Q: The target is a LIM zinc-binding domain-containing protein from Orbiculariae, possibly just one domain of it: MENQYRKKSVSQYCWDCGETIRDKYLLYALDRYWHTECLKCSVCRVMLADAGTSCYTKSGLILCREDYLRLFGREGECQACHETIPATEMVMKIQGLAYHLRCFICSRCHGALSLGDKYQLWEGRLLCDRECLRLFRKSMGAPPNRRAPKAPRMAASTAKT

The starting binder is an 82-residue minibinder: MEKLLKMAKKHLEELRAGKFEGMLIFREPTPDDEDEELPQGSSEFFDAYQDNPNSEEAKEARERYIKSVERYIKYLERKISQ

Co-folded model of the target and the binder:
């Protein structure tokens, strides 16, 4: 049946398939309209509206949270807790590894590490000095490591993707 | 619409607090009128955010996006009260 009046309304086109959306409901995401079935993760093909309430983009891909973090999360993933660091949050970066400021603590004594202080890094774990490193490695059953690296100094930076 | 309003308000709080958990997916009735006020600028903000979250570009895009979400919330409140 025809509409009882003619409005100057624009048809909504699905950004994925290019066809007019005639369904009762649609998705609006990424400043675009989508059929419910057409907004899918580029990797796992899950329908993104079923997987959650948000999506991510990088390098021309549209991604669910899980695949976004798996493919690109190393730049924004805390190496201590393995959770994503929001990009507006300050981070500590050492040798390309990022940490929440709250996770920037010694793995052995749990003391806070300060900007400009020395630290030890062993298998992604932070230690405040060589003694904590020795004790931590011993508690983990690791053999003595005669090649412990020199302690570099660190500076805080903002998170980037 | 009440679910959309709750979601939009939560999103606005997260944007103002600097906690961003990806770009929202809104499930809407297919629009049939000209006064629809959907949020705009989420992709522009996210692109700038990924490149340099502390740039003036990202901060400005964030503010524009926040304002569009505020307008969307007002639109939803009007539609619910009708």
């Amino acid at each position: 049946m025809e509409n009882q009046y003619r409005k100057k309304s624009v048809s909504q086109y699905c950004w994925d398939c290019g066809e007019t959306i005639r369904d009762k409901y649609l998705l609006y995401a990424l400043d675009r309209y989508w059929h419910t079935e057409c907004l899918k993760c580029s990797v796992c093909r899950v329908m993104l509206a079923d997987a959650g309430t948000s999506c991510y983009t990088k390098s021309g891909l549209i991604l669910c949270r899980e695949d976004y973090l798996r493919l690109f999360g190393r730049e924004g993933e805390c190496q201590a807790c393995h959770e994503t660091i929001p990009a507006t949050e300050m981070v500590m970066k050492i040798q390309g590894l990022a940490y929440h400021l709250r996770c920037f603590i010694c793995s052995r004594c749990h003391g806070a590490l300060s900007l400009g202080d020395k630290y030890q890094l062993w298998e992604g774990r932070l230690l405040c000095d060589r003694e904590c490193l020795r004790l931590f490695r011993k508690s983990m059953g690791a053999p003595p490591n005669r090649r412990a690296p020199k302690a570099p100094r660190m500076a805080a930076s903002t998170a980037k993707t | 619409m009440e679910k959309l309003l709750k979601m939009a308000k939560k999103h606005l709080e997260e944007l103002r607090a600097g906690k961003f958990e990806g770009m929202l997916i809104f499930r809407e009735p297919t629009p049939d009128d000209e006064d629809e006020e959907l949020p705009q600028g989420s992709s522009e903000f996210f692109d700038a955010y990924q490149d340099n979250p502390n740039s003036e570009e990202a901060k400005e895009a964030r503010e524009r996006y926040i304002k569009s979400v505020e307008r969307y919330i007002k639109y939803l409140e009007r539609k619910i009260s009708q």

Where do they meet?

A: A short binder strand pairs with the target strand around L26 and Y28. Neighbouring binder residues reach target C55, Y56 and D31. All structures and binding effects here are computed, and only experiments could confirm them.

Q: What does F to L at binder position 26 do?

A: Predicted binding is about level, so the parent sequence, the best so far, stays. Phenylalanine in this strand packs against target Y28 and pairs with its backbone. Leucine touches target L27 instead, in a shifted pose.

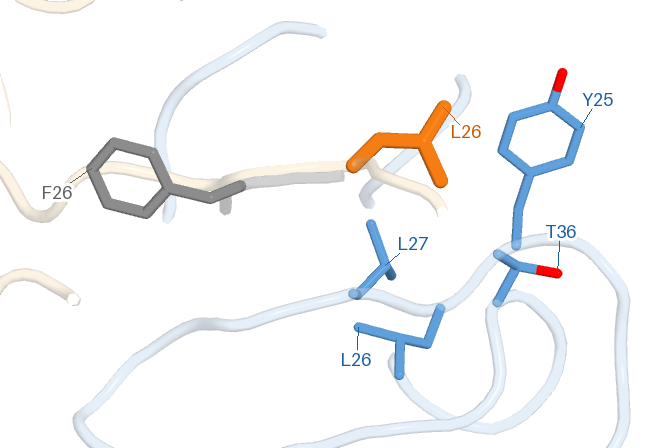
F to L at position 26 near target Y25, L26 and L27, with the old side chain gray, the new orange and target residues blue. Each close-up shows one of several predicted models, with close polar atoms joined by dashes; the discussion ignores those that don't recur across predictions.

Q: And E to R at 21, E to D at 28 and Q to V at 40 together?

A: A predicted loss. The pose changes, and loop position 21 loses its salt bridge to target R65 and backbone bonds to S54 and Y56. Binder D28 trades strand pairing for a salt bridge to target K58, near the like-charged E75. V40 makes no steady contact. No single edit can be blamed.

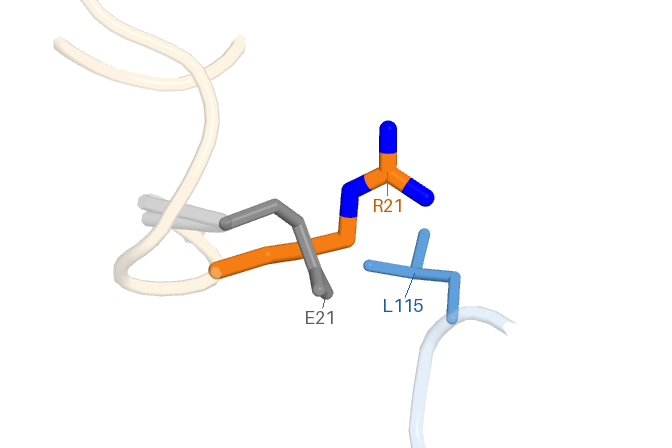
E to R at position 21, with target L115.

Q: What about F to L at 26, F to P at 46 and Q to D at 50?

A: The predicted loss is large, and no reliable pose emerges. In the parent sequence's second helix, F46 rests on target Y56 and T57, while Q50 hydrogen-bonds to T57 and Y68. Since leucine at 26 is tolerated alone, the helix edits are suspects, particularly helix-disrupting proline.

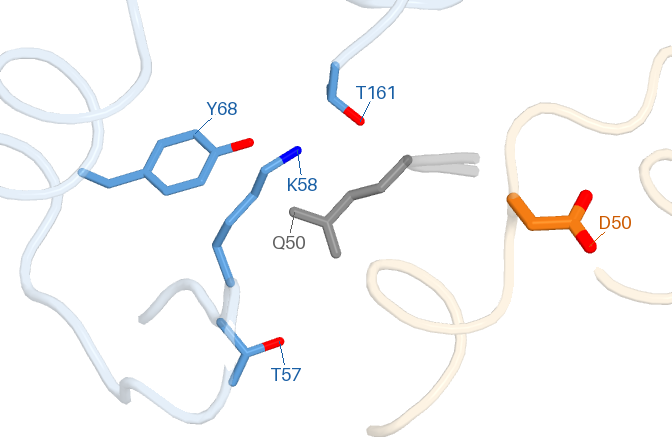
Q to D at position 50, overlaid on the earlier pose with target T57, K58 and Y68.

Q: G to E at 41?

A: This brings a large predicted loss, with placement uncertain. The loop glycine's backbone hydrogen-bonds to target D31. Glutamate may repel that aspartate or strain the turn.

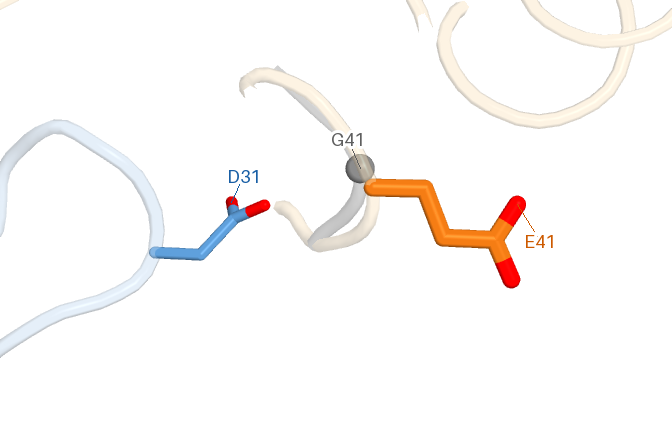
G to E at position 41, beside target D31.

Q: P to T at 31?

A: The prediction hardly moves. The loop proline packs against target Q12 and L26, whereas threonine offers Q12 a backbone hydrogen bond, apparently an even trade.

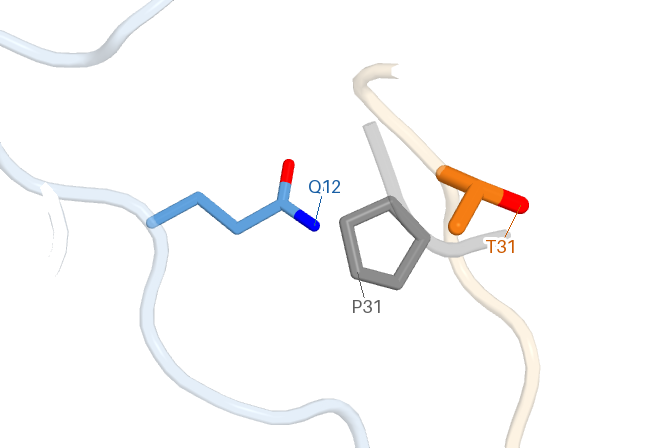
P to T at position 31, beside target Q12.

Q: G to H at 18?

A: No appreciable change is predicted. This loop glycine has no steady partner, and histidine reaches target L101 without evident benefit. The starting design remains the parent sequence.

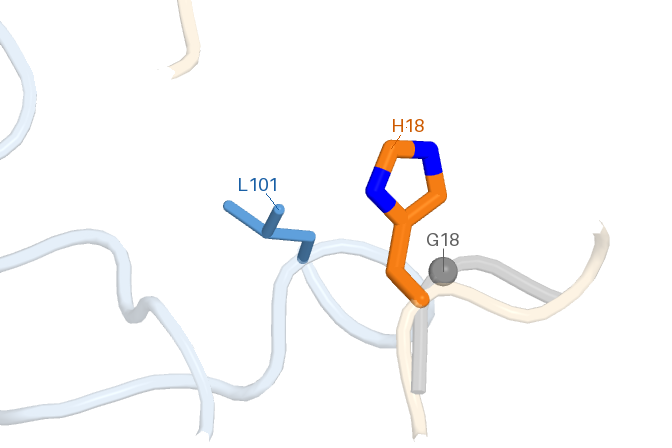
G to H at position 18, with target L101.

Q: How about P to H at 31, Q to H at 40 and R to K at 71?

A: This variant gives a predicted gain and becomes the parent sequence. Where loop residue Q40 only grazes the target, H40 packs against target Y28 and Y33, plausibly because a ring suits tyrosines. H31 gives up proline's packing and just brushes target K8, while helix position 71 has no steady contact either way. The pose also shifts, so credit cannot be assigned.

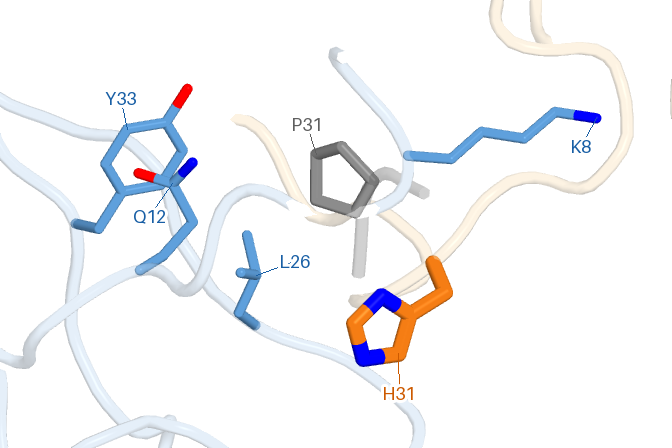
P to H at position 31, with target K8, Q12, L26 and Y33.

Q: T to W at 30?

A: A large predicted loss follows, without a dependable pose. Just past the binder strand, threonine packs against target I21 and L26 and hydrogen-bonds to the backbone of D23 and K24. Tryptophan lacks the hydroxyl and is probably too bulky.

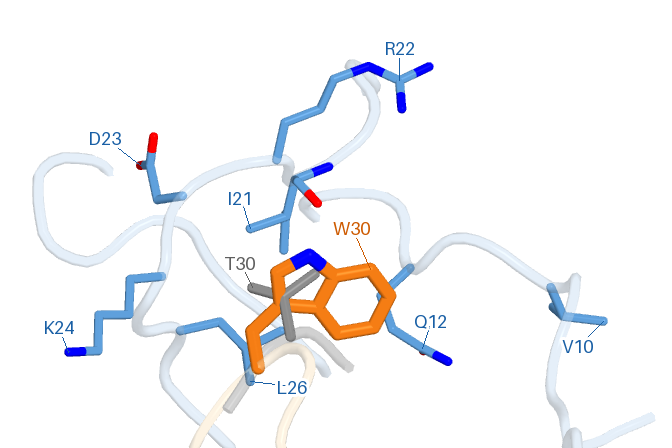
T to W at position 30, with target I21, D23, K24 and L26.

Q: E to M at 37?

A: It comes out as a predicted loss. The loop glutamate has no steady partner, while methionine reaches target N3 and Y5. However, the pose shifts and binder H40 leaves target Y28, which may offset the new packing.

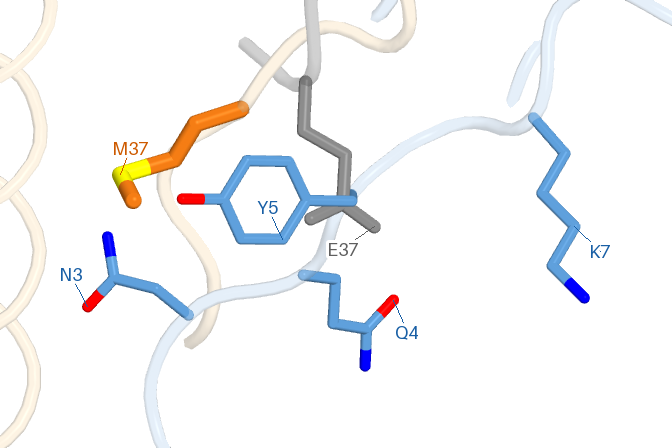
E to M at position 37, with target N3 and Y5.

Q: E to R at 21, P to W at 29 and E to G at 37?

A: Together they give a predicted loss. R21 keeps its backbone bonds, but puts a positive charge beside target R65, replacing a salt bridge. In the strand, W29 adds target K24 to proline's contact with Y25, and G37 has no steady partner. Repulsion is a plausible cause, though not isolated.

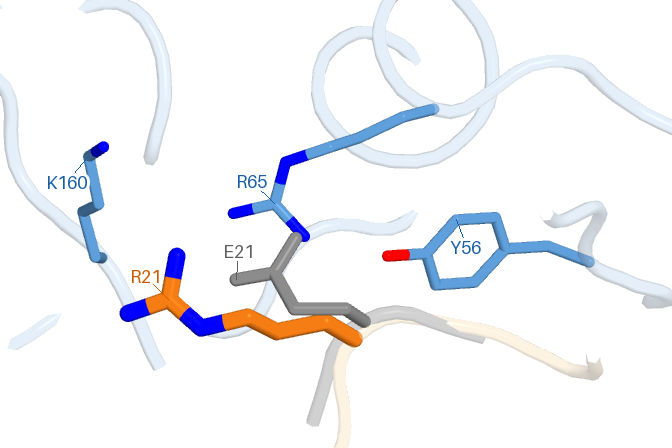
E to R at position 21, with target Y56 and R65.

Q: T to F at 30?

A: The result is a large predicted loss. Phenylalanine keeps the backbone pairing with target K24 and touches K8, but loses threonine's side-chain hydrogen bonds and its packing on I21 and L26. As with tryptophan, a big ring seems a poor substitute for a small hydroxyl-bearing residue.

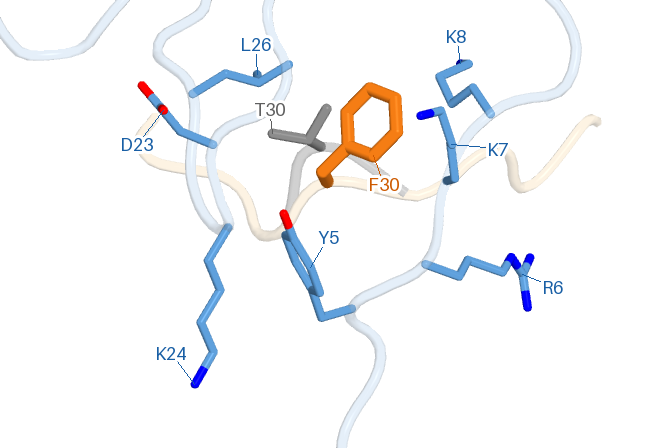
T to F at position 30, with target K8, D23, K24 and L26.

Q: E to M at 28?

A: A predicted gain, and the edit is carried forward. Like glutamate, methionine pairs with and packs on target L26, but it also reaches R6 and Y28. A flexible nonpolar chain probably suits this strand face, even though binder H40 loses its tyrosine contacts.

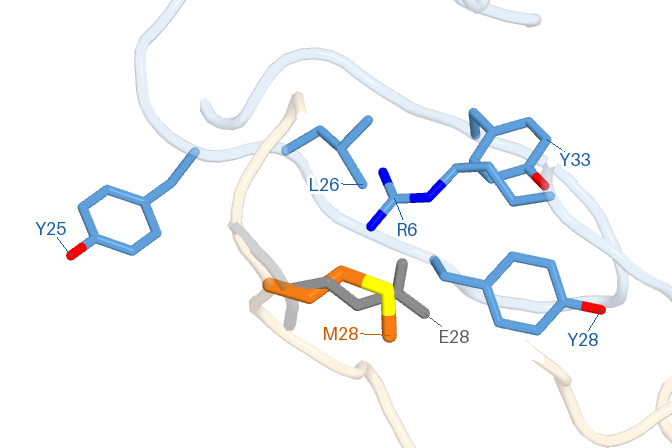
E to M at position 28, with target R6, L26 and Y28.

Q: D to W at 35?

A: Here the prediction is a loss. The loop aspartate forms a salt bridge with target K7 and a hydrogen bond to the K8 backbone. Tryptophan holds neither, suggesting that this basic stretch suits an acid.

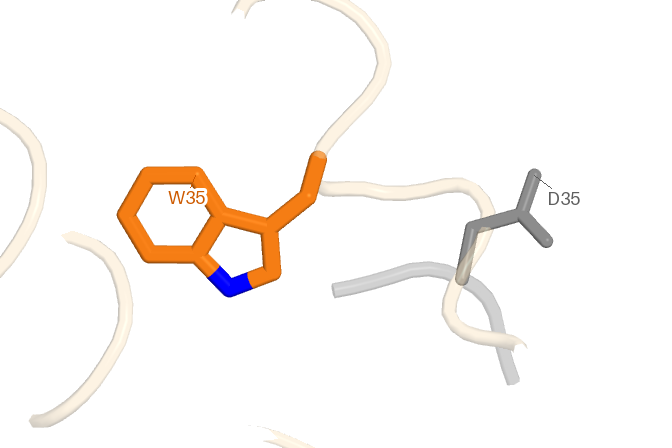
D to W at position 35, with no target residue near enough to draw.

Q: L to I at 38?

A: That edit yields a predicted loss. The loop leucine packs against target Q4, Y28 and Y33 and pairs with the Q4 backbone. Isoleucine keeps no steady contact, perhaps because it branches nearer the backbone.

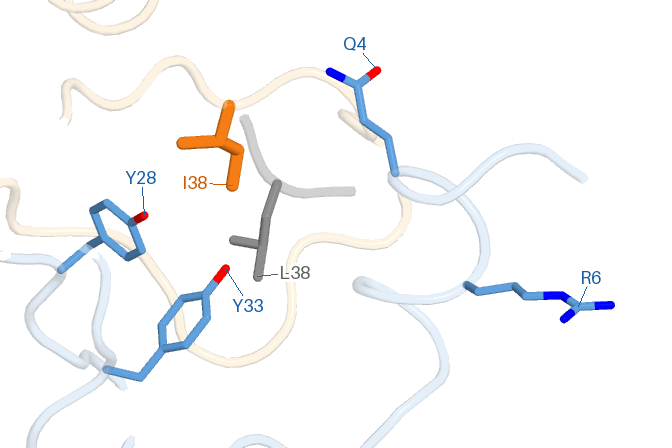
L to I at position 38, with target Q4, Y28 and Y33.

Q: L to P at 24?

A: It earns a predicted gain and is kept. Both residues merely skim target Y28, A29, T53 and S54, so the contacts do not explain it. Proline might stiffen the loop next to binder I25.

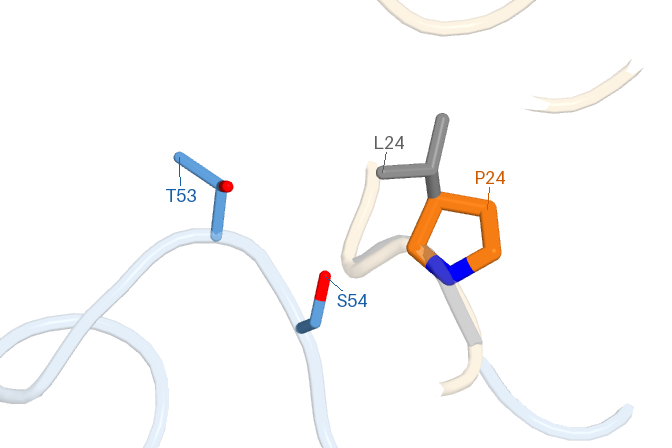
L to P at position 24, near target T53 and S54.

Q: Which design is best overall?

A: The one carrying P24, M28, H31, H40 and K71, a large predicted gain over the start, with a confidently modelled interface: MEKLLKMAKKHLEELRAGKFEGMPIFRMPTHDDEDEELPHGSSEFFDAYQDNPNSEEAKEARERYIKSVEKYIKYLERKISQ

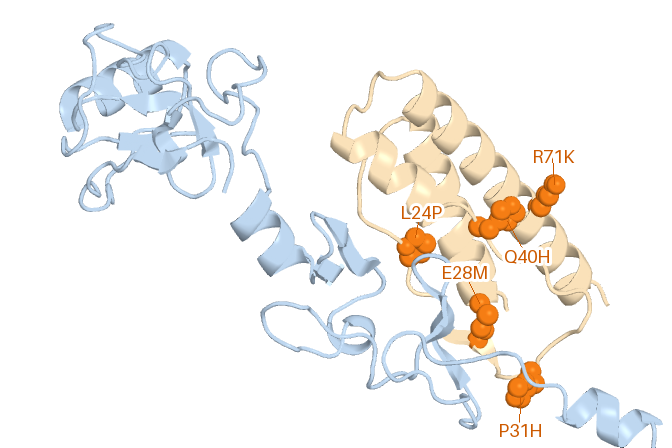
The final complex, with the target pale blue, the binder pale orange and changed side chains as orange spheres.

Q: What does this target want from a binder?

A: The predictions favor a strand paired with target L26 and Y28, with methionine at binder position 28 and small, hydroxyl-bearing threonine at 30. Nonpolar I25 sits among target L27, L39 and L48, and Q50 bonds to the T57 backbone, though neither is varied alone. Leucine at 38 suits target Y28 and Y33, glycine at 41 suits target D31, and proline is favored at 24.

They also favor keeping acids at 21, 35 and 37, although the evidence at 21 comes only from combined edits. They disfavor aromatic bulk at 30 or 35, isoleucine at 38, glutamate at 41 and, less certainly, proline in the second helix.